The target was a thioredoxin-dependent peroxiredoxin from Paenibacillus.

Target sequence: MKPTLKSELEVQANMNASNSHAATVFENYLQDLRNKGAGKGLNLGDVAPDFTLEDATGKRITLSEELKKGPIILIFYRGEWCPFCNLQLKAYERIMSDIKSAGAQLIAISPQTPDHSLSQKEKQELSFIVASDHQNKVADMYNLKYTLPDFMHGILSKLPEINGDDSFELPVPATYVIDQNGRIIASVTDINHRTRMEPLEALEIVKSL

Starting minibinder sequence: MTIEDHLDEFFPPELEPFKEAVLKKIEEKGGNPTEQELGEIFAEAREEEGVEDSVIDLEEMAVVVMALMKEQNQ

Nothing here was measured; every structure and outcome is a computed prediction.

The first design changed binder Glu52 to Asp and Ser54 to Gly, and scored level with the starting binder, which remained the incumbent. Neither acid at loop position 52 held a steady contact. Gly54, like the serine, only grazed target Glu80, Trp81, Pro83 and Asn86.

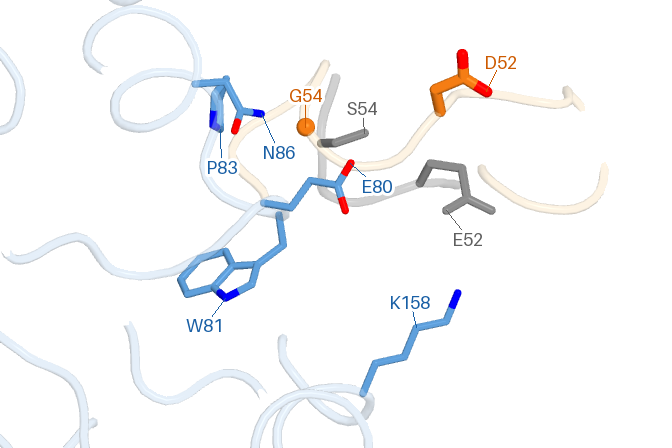
Ser54 to Gly and Glu52 to Asp near target Trp81 and Pro83, with old side chains gray, new ones orange and target residues blue. Only one of the repeated predictions is pictured each time, with dashes for its possible hydrogen bonds; the text goes by what most predictions agree on, which may be fewer bonds.

Pro12 to Asn with Asp53 to Gly left computed binding about unchanged. Binder residue 12 lost a glancing contact with target Met15, and residue 53 no longer rested on target Trp81, suggesting that neither loop contact contributed much.

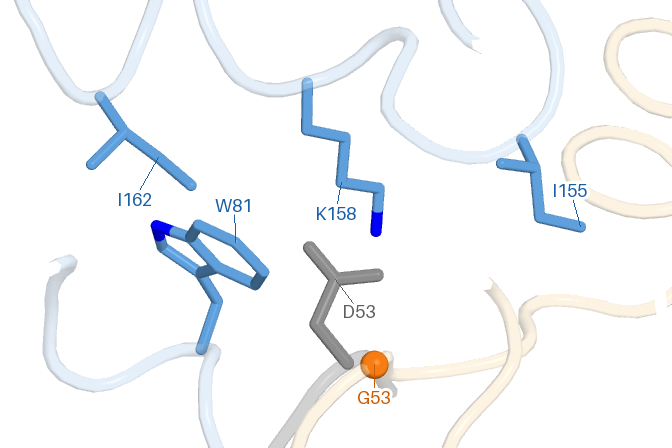
Asp53 to Gly, with target Trp81 and Ile155.

Glu35 to Asp with Ala62 to Lys was computed to be unfavorable. Asp35 settled against target Phe151, while Lys62 hydrogen-bonded to that residue's backbone and kept alanine's contacts with target Met152 and Ile155. However, binder Val63 lost Phe151. A charge in this hydrophobic patch may have cost more than the new bond returned.

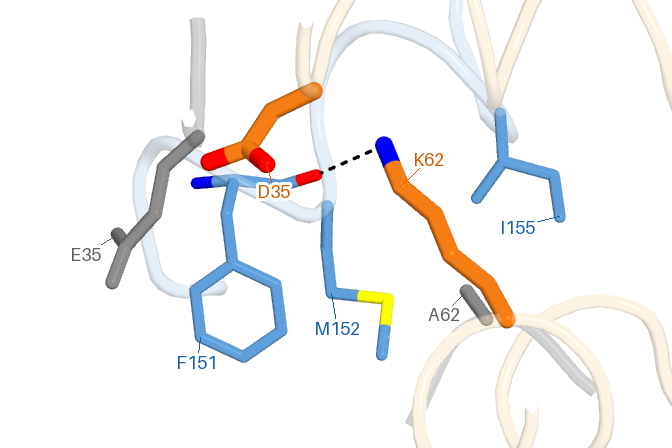
Ala62 to Lys and Glu35 to Asp, with target Phe151, Met152 and Ile155.

Ala67 to Ile with Leu68 to Ala scored on a par with the incumbent. Isoleucine lay against target Val25 as alanine had, and trimming residue 68 removed only a faint touch on target His21. Position 67 apparently accepted extra bulk.

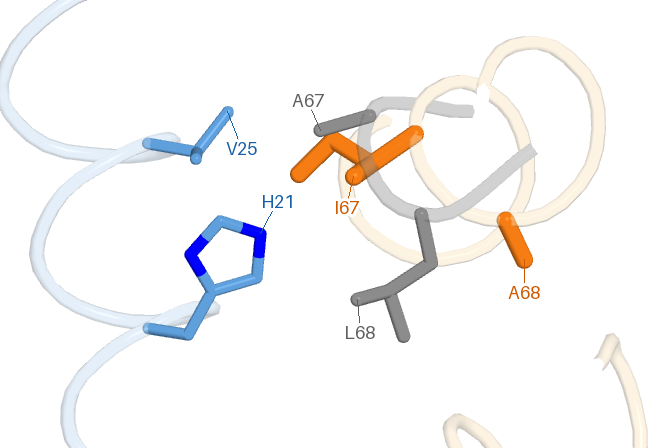
Ala67 to Ile and Leu68 to Ala beside target His21 and Val25.

Phe11 to Pro with Leu58 to Ile was neutral in the calculation. Binder Phe11 had merely brushed target Met15, and either aliphatic isomer at 58 covered target Ile155. Hydrogen bonds to target Tyr29 and His193 disappeared elsewhere without evident cost.

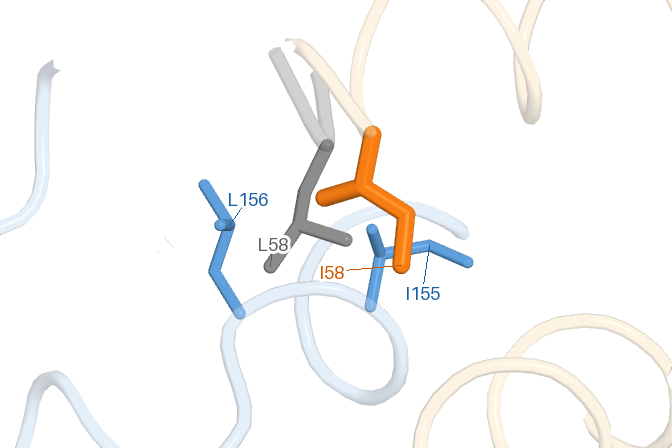
Leu58 to Ile, with target Ile155 and Leu156.

Ser54 to Phe with Glu59 to Thr was predicted to diminish binding. Binder Ser54 had been peripheral, but Glu59 had hydrogen-bonded to target Tyr29, paired with Arg78 and leaned on Met152. Short, neutral threonine probably could not replace it, although the variant had no reliable pose and the bulky phenylalanine may share the blame.

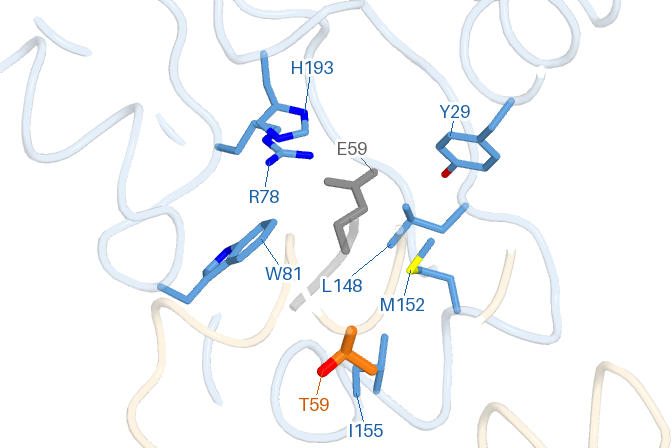
Glu59 to Thr, laid onto the incumbent's pose, with target Tyr29, Arg78 and Met152.

Gly50 to Asp with Leu58 to Val made little difference to computed binding. Binder residue 50 still had no steady partner, and the smaller valine still reached target Ile155, so that contact seemed undemanding about aliphatic shape.

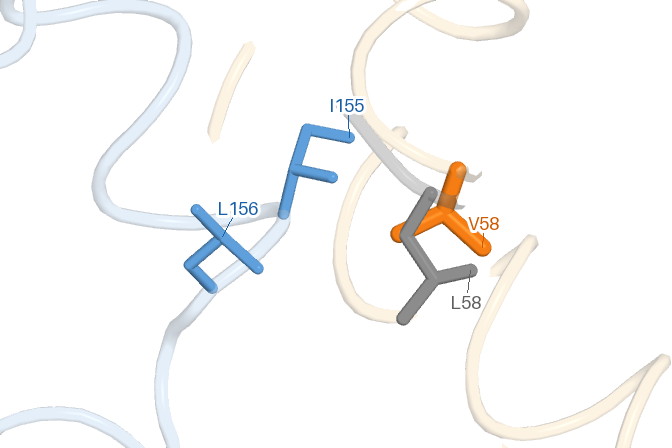
Leu58 to Val beside target Ile155 and Leu156.

Glu60 to Gln with Ala62 to Glu was strongly disfavored by the calculation. The first mutation removed the charge that had paired with target Arg194; the second put an acid where alanine had met target Met152 and Ile155. Either could have hurt, and no trustworthy pose emerged to distinguish them.

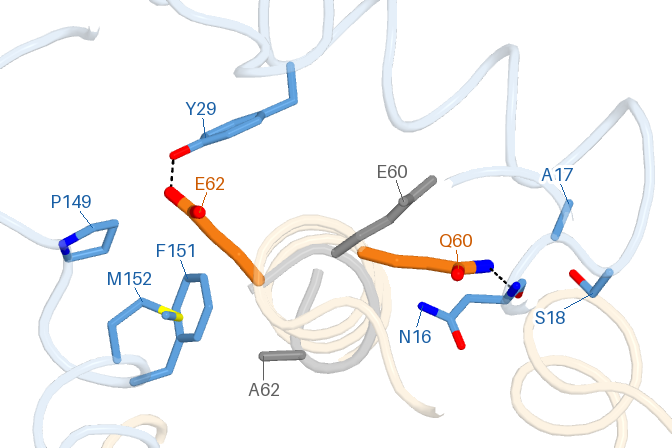
Ala62 to Glu and Glu60 to Gln, with target Asn16, Tyr29, Phe151 and Met152.

His6 to Tyr with Glu40 to Lys was predicted to boost binding, and this design became the incumbent. Histidine had skimmed target Asn19 and His21, whereas the larger tyrosine ring sat on target Ala22, and binder Met1 gained contacts nearby. Residue 40 had no steady partner either way, making Tyr6 the likelier, though unproven, contributor.

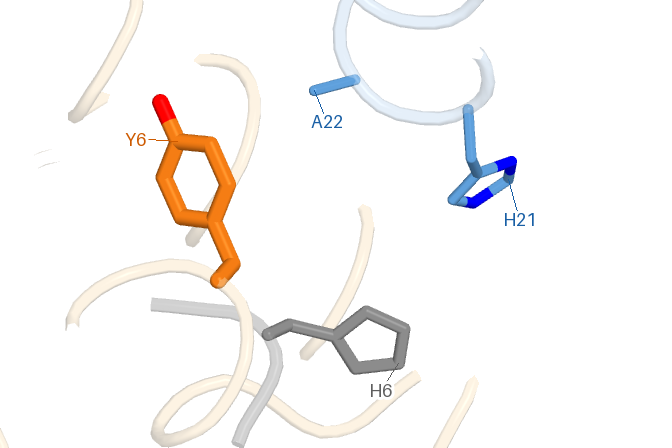
His6 to Tyr beside target His21 and Ala22.

With Val64 to Lys and Ala67 to Val, computed binding went down. Residue 64 traded nonpolar contact with target Ala22 for a hydrogen bond to the target's Asn16 backbone; the pose moved, and binder Tyr6 also left Ala22. Val67 stayed on target Val25, where isoleucine had been tolerated, so suspicion fell on the lysine.

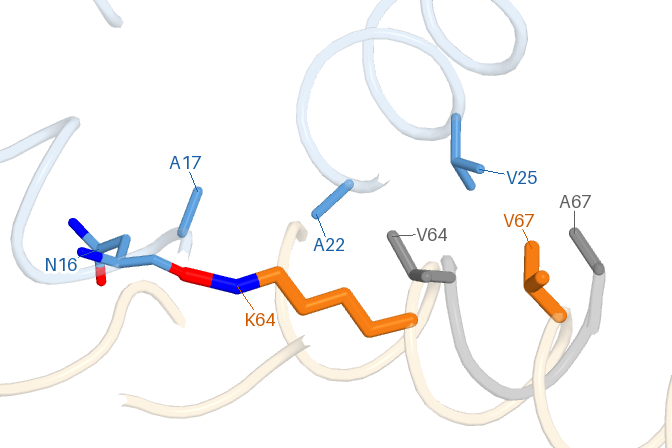
Val64 to Lys and Ala67 to Val, with target Asn16, Ala22 and Val25.

Phe10 to Val with Asp57 to Ser scored much like the incumbent. Both positions stayed in touch with target Asn16, but serine gave up aspartate's contacts with target Phe84, His193 and Arg194. Binder Glu60 picked up Phe84 and His193, perhaps compensating.

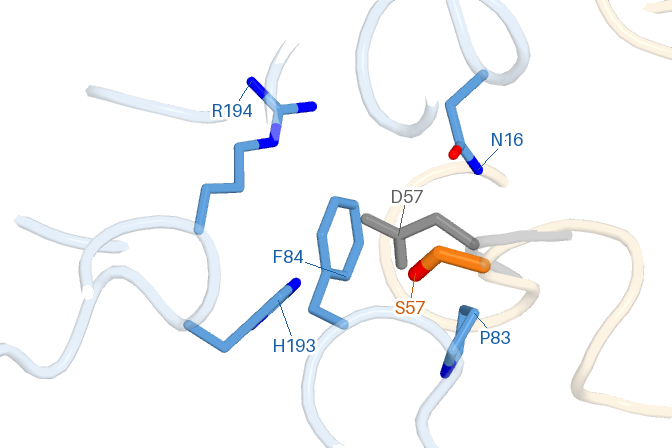
Asp57 to Ser, with target Asn16, Phe84, His193 and Arg194.

Leu58 to Met with Glu60 to Gln left predicted binding essentially where it was. Methionine scarcely reached target Ile155, and glutamine kept target Phe26 but lost the Arg194 salt bridge. This tolerance pointed to Glu62 as the main problem in the earlier design containing Gln60.

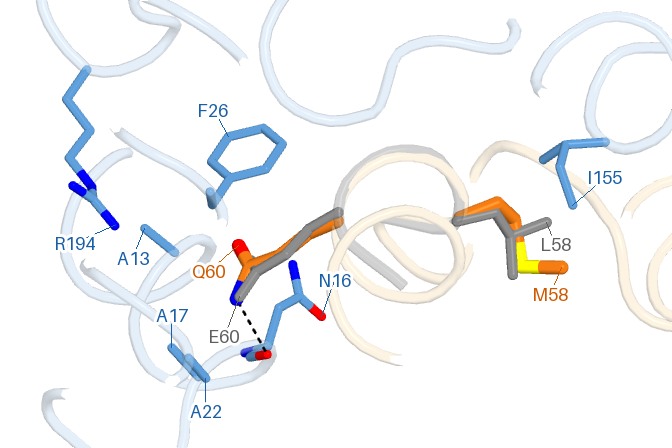
Glu60 to Gln and Leu58 to Met, with target Phe26, Ile155 and Arg194.

Gly50 to Asp with Asp53 to Leu scored far above the incumbent and replaced it. Local contacts did not explain this: neither new side chain steadily touched the target, and residue 53 lost target Trp81. The binder repositioned, with its Tyr6 leaving target Ala22 to hydrogen-bond with Asn16. Asp50 had appeared in a neutral design before, hinting at Leu53, although the background differed.

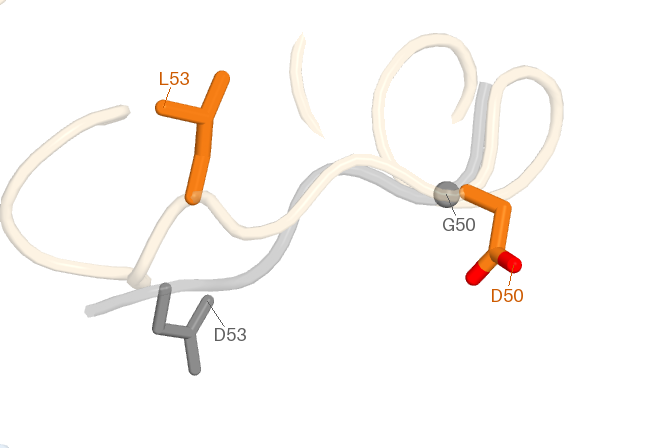
Asp53 to Leu and Gly50 to Asp, with the old binder laid onto the new pose.

Gln36 to Leu with Ala43 to Trp was computed to be favorable, and both were carried forward. The old residues, on the binder's third helix, had only skirted the target. Now Leu36 lay against target His153 and Trp43 against Ile155. Added nonpolar coverage of this target helix plausibly helped, though neither mutation was tested alone.

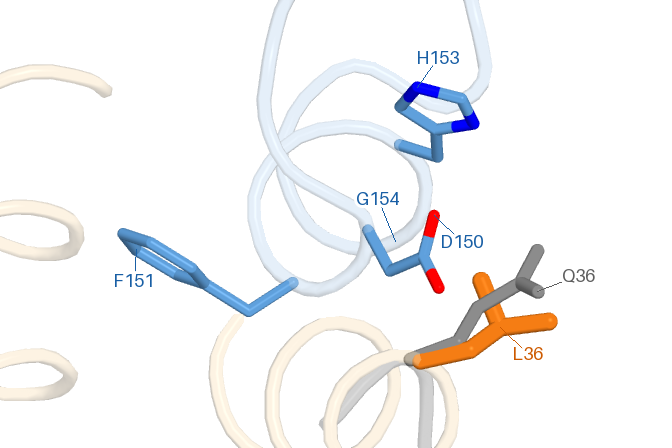
Gln36 to Leu, with target Phe151, His153 and Gly154.

Leu36 to Phe with Glu59 to Leu scored below the new incumbent. Phenylalanine kept target His153 and added Gly154. Leu59 retained packing against target Phe26, Phe151 and Met152 but could not make glutamate's hydrogen bonds to Tyr29 and His193. This largely hydrophobic site seemed to want a polar tip.

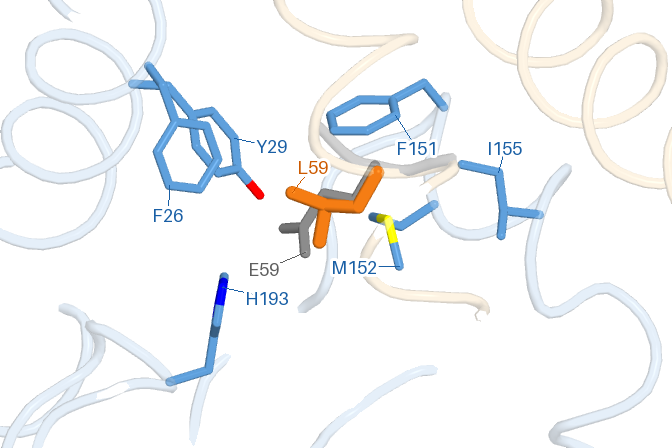
Glu59 to Leu among target Phe26, Tyr29, Met152 and His193.

Phe42 to Met with Asp57 to Arg was computed to be about neutral. Met42 made only slight contact with target Ile155. Arg57 kept target Met15 and hydrogen-bonded to the Ala13 backbone, but approached target Arg194, whose repulsion may have offset the gain.

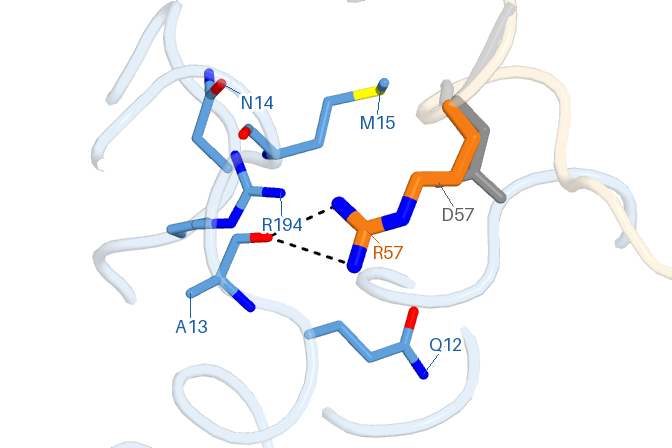
Asp57 to Arg, with target Ala13, Met15 and Arg194.

With Gly39 to Leu and Leu58 to Pro, computed binding went down sharply. Leu39 took up target Ile155, while residue 58 moved from there to target Trp81 and Leu156. The pose changed, parting binder Glu35 and Leu36 from target Phe151 and His153. Proline may have disturbed the fourth helix, or leucine crowded the space glycine had left.

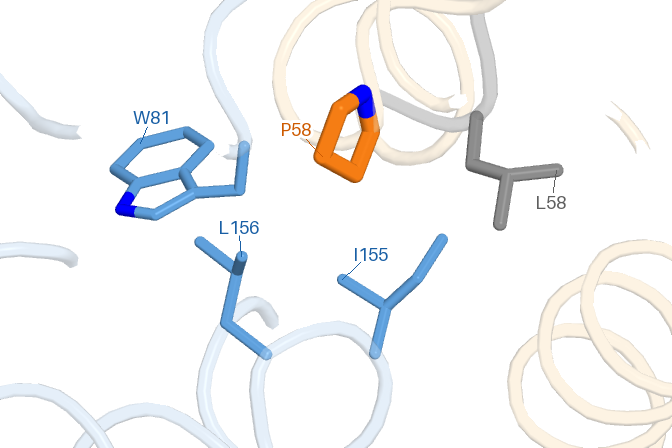
Leu58 to Pro, with target Trp81, Ile155 and Leu156.

Glu60 to Ser with Val63 to Ala was disfavored by the calculation. Serine lost the salt bridge to target Arg194 and the hydrogen bond to the Met15 backbone. Valine had nestled among target Val25, Phe26, Tyr29 and Phe151, whereas alanine reached only Tyr29. Since Gln60 had been tolerated in an earlier pose, lost reach and packing may have mattered more than charge.

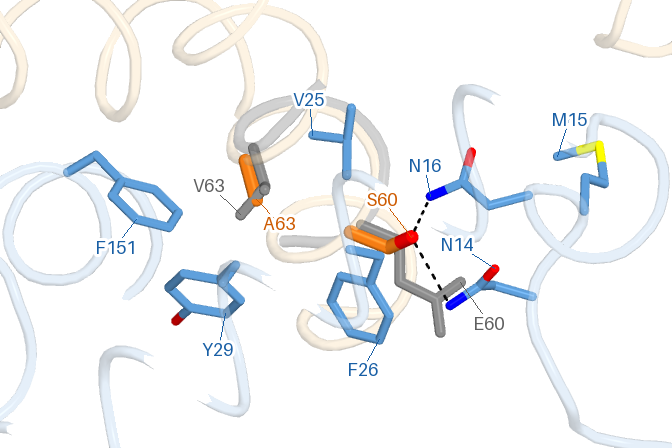
Glu60 to Ser and Val63 to Ala, with target Met15, Phe26, Tyr29 and Phe151.

The best design scored far above the start and had a confidently predicted interface. It carried His6 to Tyr, Gln36 to Leu, Glu40 to Lys, Ala43 to Trp, Gly50 to Asp and Asp53 to Leu.

Final sequence: MTIEDYLDEFFPPELEPFKEAVLKKIEEKGGNPTELELGKIFWEAREEEDVELSVIDLEEMAVVVMALMKEQNQ

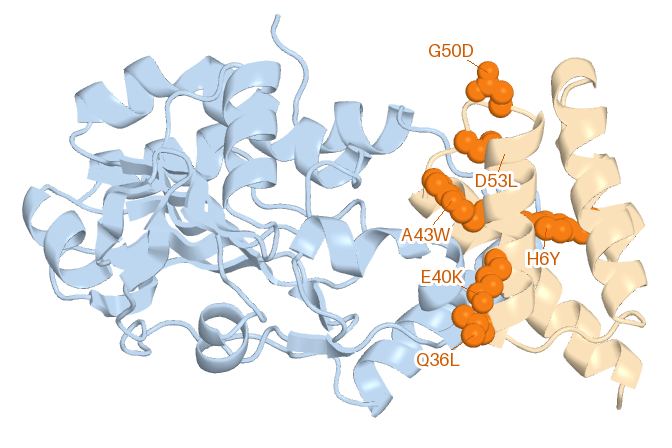
The final complex, with target pale blue, binder pale orange and mutated side chains as orange spheres.

The predictions favored a binder whose fourth helix covered target Phe26, Tyr29, Phe151 and Ile155. On that helix, they preferred glutamate at 59 to hydrogen-bond with target Tyr29 and His193, a long polar side chain at 60, alanine at 62, and valines at 63 and 64. Several nonpolar residues served at 58 and 67, while 57 accepted either charge or none. Around this core, the favored designs placed binder Leu36 and Trp43 against target His153 and Ile155, Tyr6 by target Asn16, and Leu53 in a loop, where any benefit appeared indirect.

Because mutations came in pairs, the cautions are inferences: the predictions argued against charges at binder positions 62 and 64, shortening 59, 60 or 63, and combining proline at 58 with bulk at 39.